# A minibinder against an Aeropyrum HMA domain-containing protein

The target is an HMA domain-containing protein from Aeropyrum, possibly represented here by a single domain. Its binding site consists mostly of beta strands, with adjoining loops, and mixes hydrophobic side chains, charged groups and exposed backbone.

Target sequence: MDNTVCGEACGAVVSMLESMGFTVSVSRESYATLTGGVARRDVVRGIRTSPQPAKVSVYLRGDGSIGKVHIFVRGSLGSPRLEALEEAGASVDEVDGDTIITVKRLRLEDLGGILAIVF

Starting binder, 70 residues: MIEIKLSKDITVVFQKPDKRELRNAKLHFYENGELKETVSVDEDSGFDENKDLKAQLKPHAKRIAAKSLQ

Structure prediction before any mutation:
């Protein structure tokens, strides 16, 4: 039984992040809702230290689509990358000289493009 | 960490998010001093940590209390 293995969408995200040098983990996390219930979601997290320190968290919906992507990158991004990210609908924050990128409601097939802009 | 008393018997500890570690906020629900449940929250769930947390958490207090009566 693959009770610790995520579905097809989750596996695709794992493979993608691993190909980019991330050490990847998957967890099934419980989230509080405003109505008092609890929703469970697969979350794929990647961490790498080379060529630059970075972290990625991908929050999957039950239908395999991506509800949110968070990205942390050491340092700042150049203007072409920031412009491309804004065109793609991303929010970009700068924290103590580092960059945090958030993308909401992303199709799985579009994740690779977002990551290619950043990395 | 913020401790919020939701009722006589139920307290929640709010663990702040960490943007650099990409860690969402967490809620630790205690009933009569015993940890009963830990769950995450984020803005996609409609939860707003910058607004009245006690009001937003009342449905969860009801859920925890109901489980204890079973």
């Amino acid at each position: 039984m693959d009770n610790t293995v995520c579905g097809e969408a989750c596996g695709a995200v794992v493979s993608m992040l691993e190909s980019m040098g991330f050490t990847v983990s998957v967890s099934r996390e419980s989230y509080a809702t405003l109505t008092g219930g609890v929703a469970r979601r697969d979350v794929v997290r990647g961490i790498r230290t080379s060529p630059q320190p970075a972290k990625v968290s991908v929050y999957l919906r039950g239908d395999g689509s991506i509800g949110k992507v968070h990205i942390f990158v050491r340092g700042s991004l150049g203007s072409p990358r920031l412009e491309a990210l804004e065109e793609a609908g991303a929010s970009v924050d700068e924290v103590d000289g580092d960059t945090i990128i958030t993308v909401k409601r992303l199709r799985l097939e579009d994740l690779g493009g977002i990551l290619a802009i950043v990395f | 960490m913020i401790e919020i008393k939701l009722s006589k018997d139920i307290t929640v500890v709010f663990q702040k998010p960490d943007k650099r570690e990409l860690r969402n906020a967490k809620l630790h629900f205690y009933e009569n001093g015993e940890l009963k449940e830990t769950v995450s929250v984020d803005e996609d769930s409609g939860f707003d940590e910058n607004k009245d947390l006690k009001a937003q958490l009342k449905p969860h207090a009801k859920r925890i209390a109901a489980k204890s009566l079973q």

All structures and outcomes here are computed predictions, and real binding may differ. Each variant carries mutations in the binder and is compared with the parent sequence, meaning the best design so far.

## The binder's contact loops, strand 4 and helix 1

The first variant combines L to P at position 22 with V to F at position 39, and it underperforms in silico. In the parent sequence, loop residue L22 rests against target K55, V56, H70, I71 and F72, and its backbone hydrogen bonds to target R45. V39, on strand 4, meets target S30 and V38. The variant has no reliable placement. Proline may distort the loop, or phenylalanine may crowd the strand.

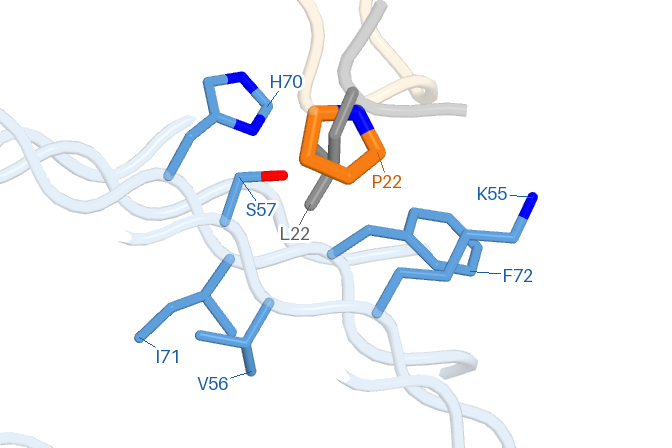
L to P at position 22 near target K55, H70 and F72, with the old side chain gray, the new one orange and target residues blue. Only one of the repeated predictions is pictured each time, with dashes for its possible hydrogen bonds; the text follows the consensus of the predictions, so the two can differ.

With D to Y at position 42 and F to A at position 47, the predicted effect is negative. Both are loop residues: D42 lies against target Y31, and F47 grazes target L34. The new contacts are uncertain, so the cost could come from losing either the charge or the phenyl ring.

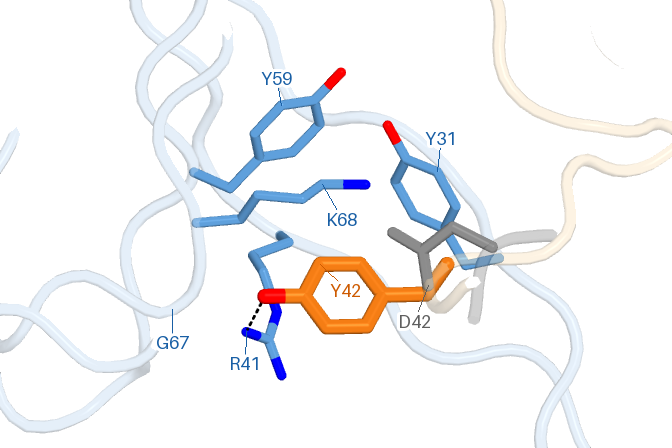
D to Y at position 42, beside target Y31, R41 and K68.

Pairing F to R at position 47 with Q to E at position 56 underperforms in silico. Target L34 originally contacts binder Q56, on helix 1, and more lightly F47. No dependable arrangement emerges, perhaps because charged groups make poor neighbours for leucine.

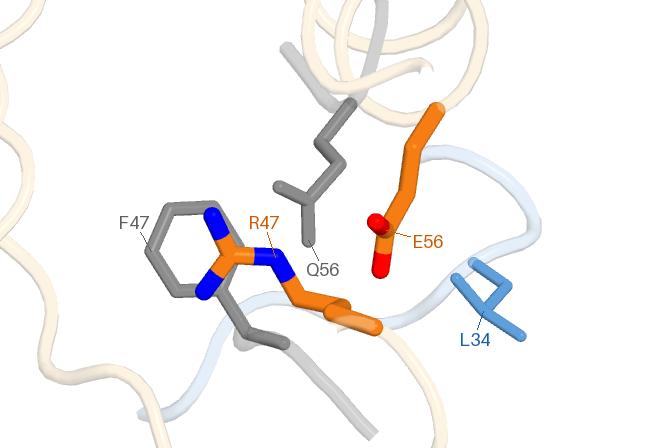
F to R at position 47 and Q to E at position 56, around target L34.

The predicted effect of L to P at position 22 with H to F at position 60 is negative. Binder H60, on helix 1, touches target A32 and G36 and hydrogen bonds to the backbone of target T33. Phenylalanine cannot make that bond, but with proline also present and the placement unresolved, the cause stays open.

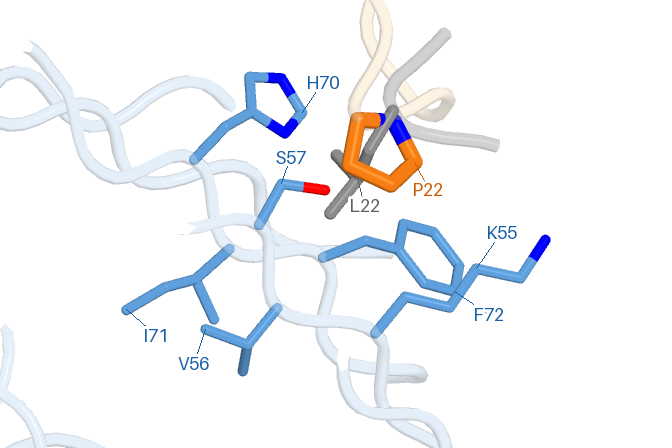
L to P at position 22, with target V56, H70, I71 and F72.

A variant with E to K at position 37 and D to N at position 42 underperforms in silico. Binder E37, on strand 4, only brushes target V38, while D42 touches target Y31. These modest contacts do not explain the result, and the new ones are uncertain. Both mutations make the binder more positive, which may be unhelpful near the target's basic residues.

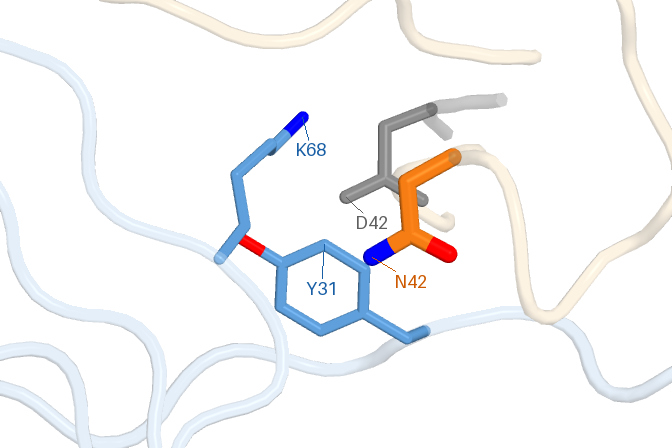
D to N at position 42, near target Y31 and K68.

A variant with L to W at position 27 and V to L at position 39 outperforms the parent sequence in silico. L39 keeps valine's contacts with target S30 and V38 and also reaches target Y31 and A32. On strand 3, L27 had skimmed target A32, whereas W27 makes no consistent contact. Elsewhere, binder S40 gains a hydrogen bond to target E29 and binder S45 pairs with the backbone of target L34, while binder N24 and D42 lose interactions with target Y31.

Leucine's longer reach is a plausible explanation, although tryptophan could act through the binder's fold. Both mutations carry forward into the new parent sequence.

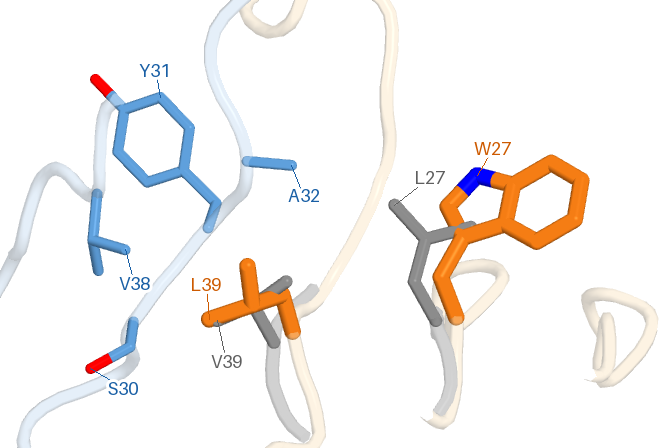
V to L at position 39 and L to W at position 27, with target S30, Y31, A32 and V38.

## The loops facing target F72 and K104

For L to Y at position 22 with S to L at position 40, the predicted effect is strongly negative. Binder S40 pairs its backbone with target S30 and A32, as neighbouring strands do, and hydrogen bonds to target E29. The variant cannot be placed reliably. Leucine removes a small polar side chain there, while tyrosine may fit poorly in the space L22 occupies beside target H70 and F72.

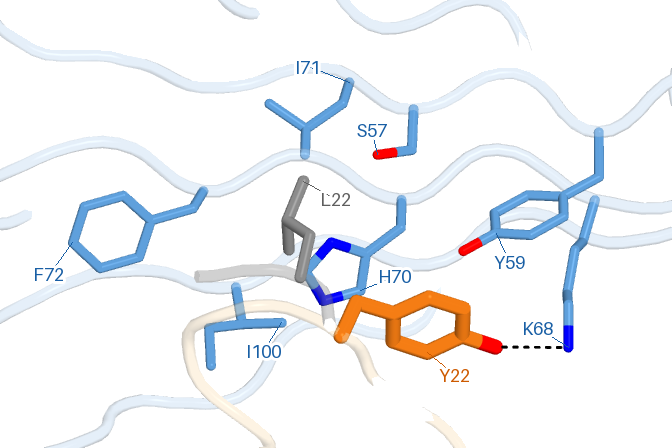
L to Y at position 22, among target Y59, H70 and F72.

Combining E to A at position 21 with L to F at position 22 underperforms badly in silico. Alanine cannot keep the salt bridge from binder E21 to target K55, and a rigid ring may not settle where leucine does. The new geometry is uncertain, and this variant alone cannot separate the two effects.

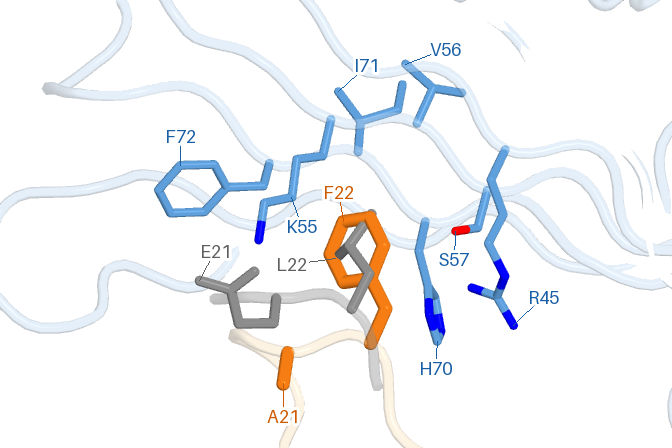
L to F at position 22 and E to A at position 21, near target R45, K55 and F72.

E to K at position 43 and S to G at position 45 together have a large negative predicted effect. In the parent sequence, loop residue E43 forms a salt bridge with target K68 and lies against target K104, while S45 hydrogen bonds to the target backbone at A32 and L34. No clear binding mode remains. Lysine probably brings repulsion, and glycine may loosen the loop.

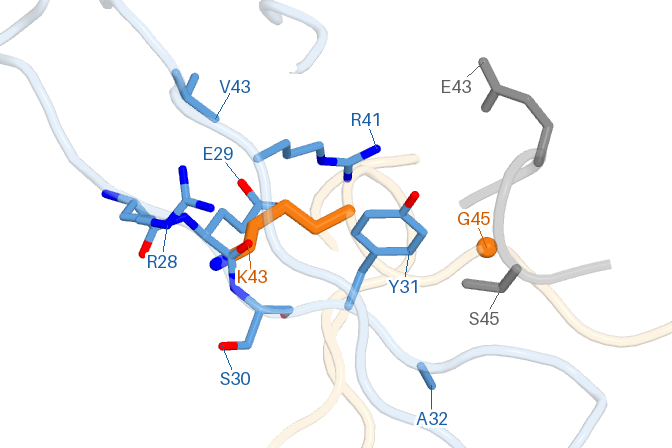
E to K at position 43 and S to G at position 45, overlaid on the parent's pose with target Y31, A32 and R41.

With R to K at position 20 and E to A at position 21, the variant far outperforms the parent sequence in silico. R20 had contacted target F72 and V95 and formed a salt bridge with target D98. K20 retains these, adding a salt bridge to target D96 and a backbone hydrogen bond to target K55. A21 gives up its predecessor's salt bridge and only grazes that lysine.

Farther away, binder D44 gains a salt bridge to target K104, and binder N24 and D42 recover their interactions with target Y31. Binder L39 loses target Y31, and binder S40 loses target E29. The loop may now seat the whole binder better, though neither mutation can take sole credit. Both join the parent sequence. Since A21 is tolerated here, F22 looks the likelier problem in the earlier pairing.

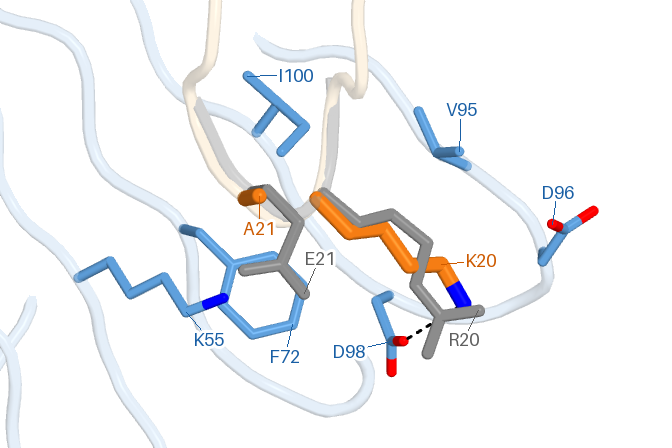
R to K at position 20 and E to A at position 21, with target K55, F72, D96 and D98.

## Charged patches and the strand around target Y31

Two charge reversals, K to E at position 20 and D to K at position 42, have a strongly negative predicted effect. Binder K20 pairs with target D96 and D98, and binder D42 now pairs with target R41 and K68. Each mutation would bring like charges together, which probably explains why no convincing complex forms in the model.

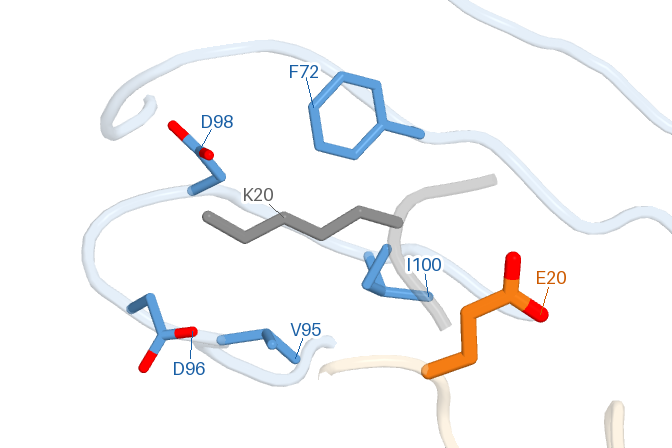
K to E at position 20, overlaid on the parent's pose near target D96 and D98.

The variant carrying L to M at position 39 and F to R at position 47 underperforms by a wide margin in silico. L39 contacts target S30, A32 and V38, and F47 now sits against target A32, T33 and L34. The replacements' contacts are unresolved. Flexible methionine may pack less snugly, while arginine puts charge on a largely nonpolar patch.

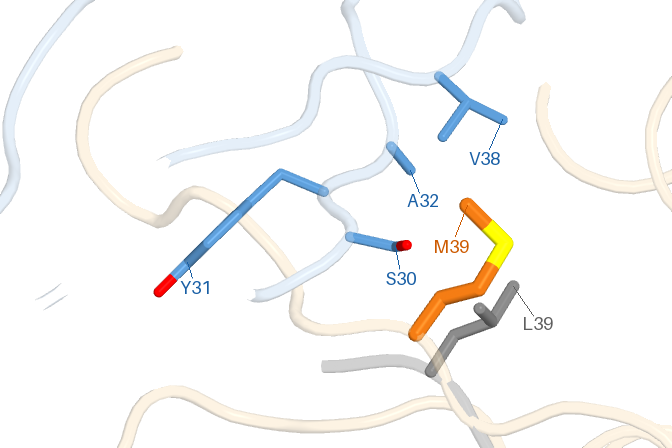
L to M at position 39, beside target S30, A32 and V38.

When D to Y at position 42 accompanies F to Y at position 47, the predicted effect is sharply negative. Y42 cannot reproduce aspartate's salt bridges to target R41 and K68, and Y47 adds a hydroxyl that may lack a partner near target L34. Without a trustworthy placement, neither explanation can be singled out.

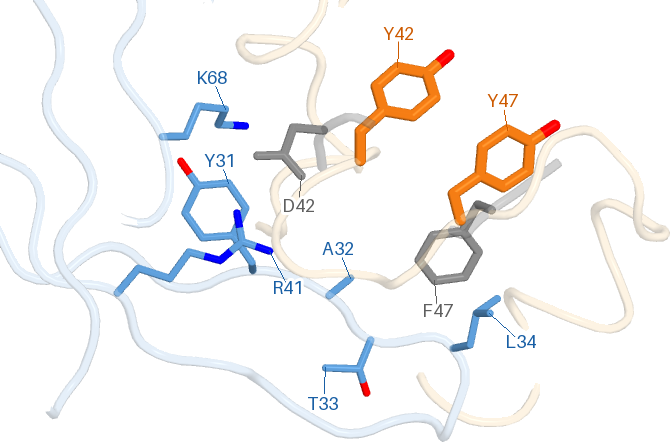
F to Y at position 47 and D to Y at position 42, overlaid on the parent's pose with target Y31, L34, R41 and K68.

Introducing L to F at position 39 and R to D at position 63 makes the binder underperform heavily in silico. R63, on helix 1, hydrogen bonds to the backbone of target G36, a role that short, acidic aspartate is unlikely to fill. Phenylalanine may also be too bulky beside target V38, although the variant's geometry is uncertain.

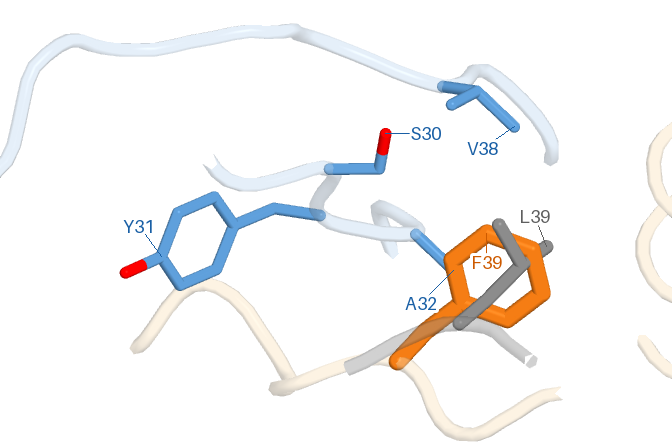
L to F at position 39, near target S30, A32 and V38.

## The surfaces around target H70 and L34

The predicted effect of L to A at position 22 with S to K at position 40 is strongly negative. Of leucine's packing partners, A22 keeps only target H70, and its backbone hydrogen bond moves from target R45 to Y59. K40 gains a salt bridge to target E29 and keeps backbone pairing with target A32, but loses it with target S30. Binder N24 also loses its bond to target Y59. The new charge pair apparently cannot offset the losses.

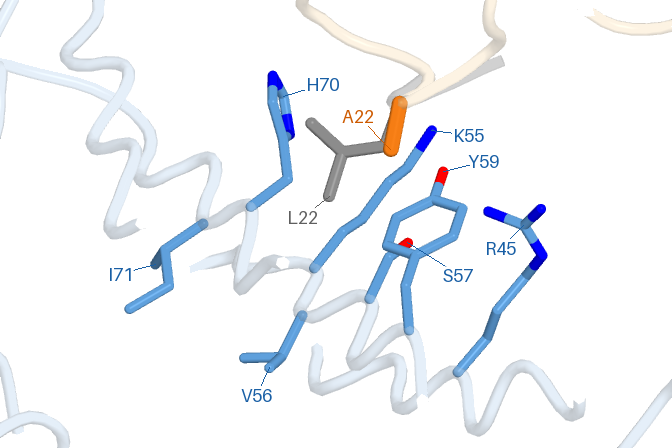
L to A at position 22, with target R45, Y59 and H70.

Together, G to L at position 46 and F to M at position 47 greatly underperform in silico. Loop residue G46 had only light contact with target L34, and L46 now reaches target A32. M47, however, no longer holds the patch that phenylalanine covered, and binder E43 loses its salt bridge to target K68. The loop may need glycine's flexibility, the aromatic ring, or both.

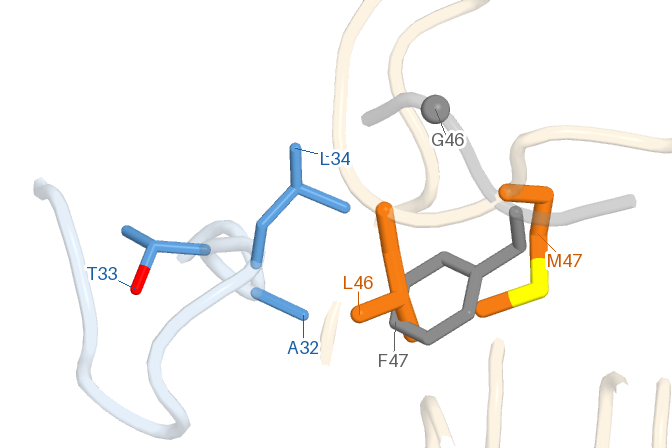
F to M at position 47 and G to L at position 46, beside target A32, T33 and L34.

For K to E at position 20 with V to Y at position 41, the predicted effect is large and negative. Glutamate again replaces the lysine that pairs with target D96 and D98, so repulsion is a likely contributor. V41, on strand 4, is only in glancing contact with target Y31 and A32. Tyrosine might crowd them, but the complex is too uncertain to tell.

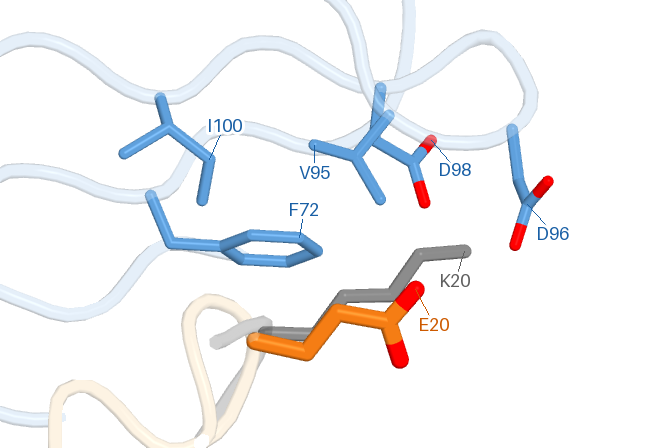
K to E at position 20, near target F72, D96 and D98.

A variant with K to R at position 19 and R to I at position 63 underperforms severely in silico. Loop residue K19 merely brushes target V95 and I100, and arginine preserves its charge. Isoleucine's side chain cannot replace the hydrogen bond from binder R63 to target G36. That loss is the more obvious suspect, though it is not isolated and the new contacts are unclear.

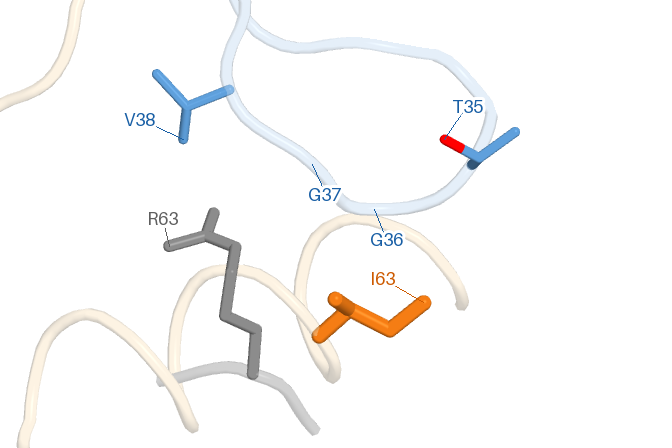
R to I at position 63, overlaid on the parent's pose near target T35, G36 and G37.

L to G at position 22 and H to F at position 60 give a strongly negative predicted effect. G22 loses all of leucine's packing and makes only a backbone hydrogen bond to target Y59, while nearby binder K20 stops packing against target D96 and D98. F60 still touches target A32 and G36 but lacks the bond to target T33. New hydrogen bonds elsewhere, including binder K19 to target H70, do not appear to compensate.

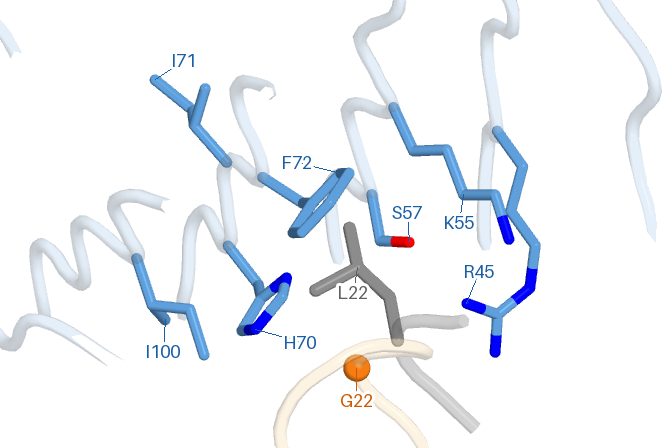
L to G at position 22, among target R45, K55, H70 and F72.

## What this target wants from a binder

The best design far outperforms the start in silico. It carries R to K at position 20, E to A at position 21, L to W at position 27 and V to L at position 39.

Final sequence: MIEIKLSKDITVVFQKPDKKALRNAKWHFYENGELKETLSVDEDSGFDENKDLKAQLKPHAKRIAAKSLQ

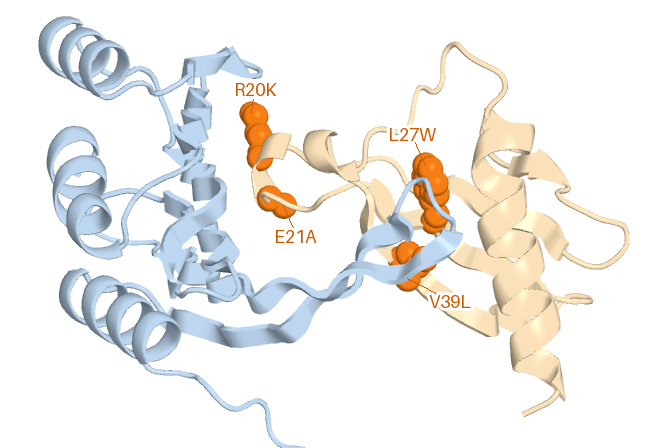
The final complex, with the target pale blue, the binder pale orange and side chains that differ from the start as orange spheres.

Because every variant changes two residues, preferences at single positions are inferences. The predictions favor well-fitted hydrophobic side chains: leucine at binder position 22 against target H70, I71 and F72, leucine at 39 beside target V38, and phenylalanine at 47 against target A32 to L34.

They also favor complementary charge, with lysine at binder position 20 facing target D96 and D98, and acidic residues at 42 to 44 facing target R41, K68 and K104. Hydrogen bonds complete the modelled interface. Binder N24 reaches target Y31 and Y59, S40 pairs with the target strand, and H60 and R63 engage the target backbone at T33 and G36.

The predictions argue against reversing those charges, putting aromatic, very small or proline residues at position 22, replacing F47, or placing nonpolar side chains at 60 and 63.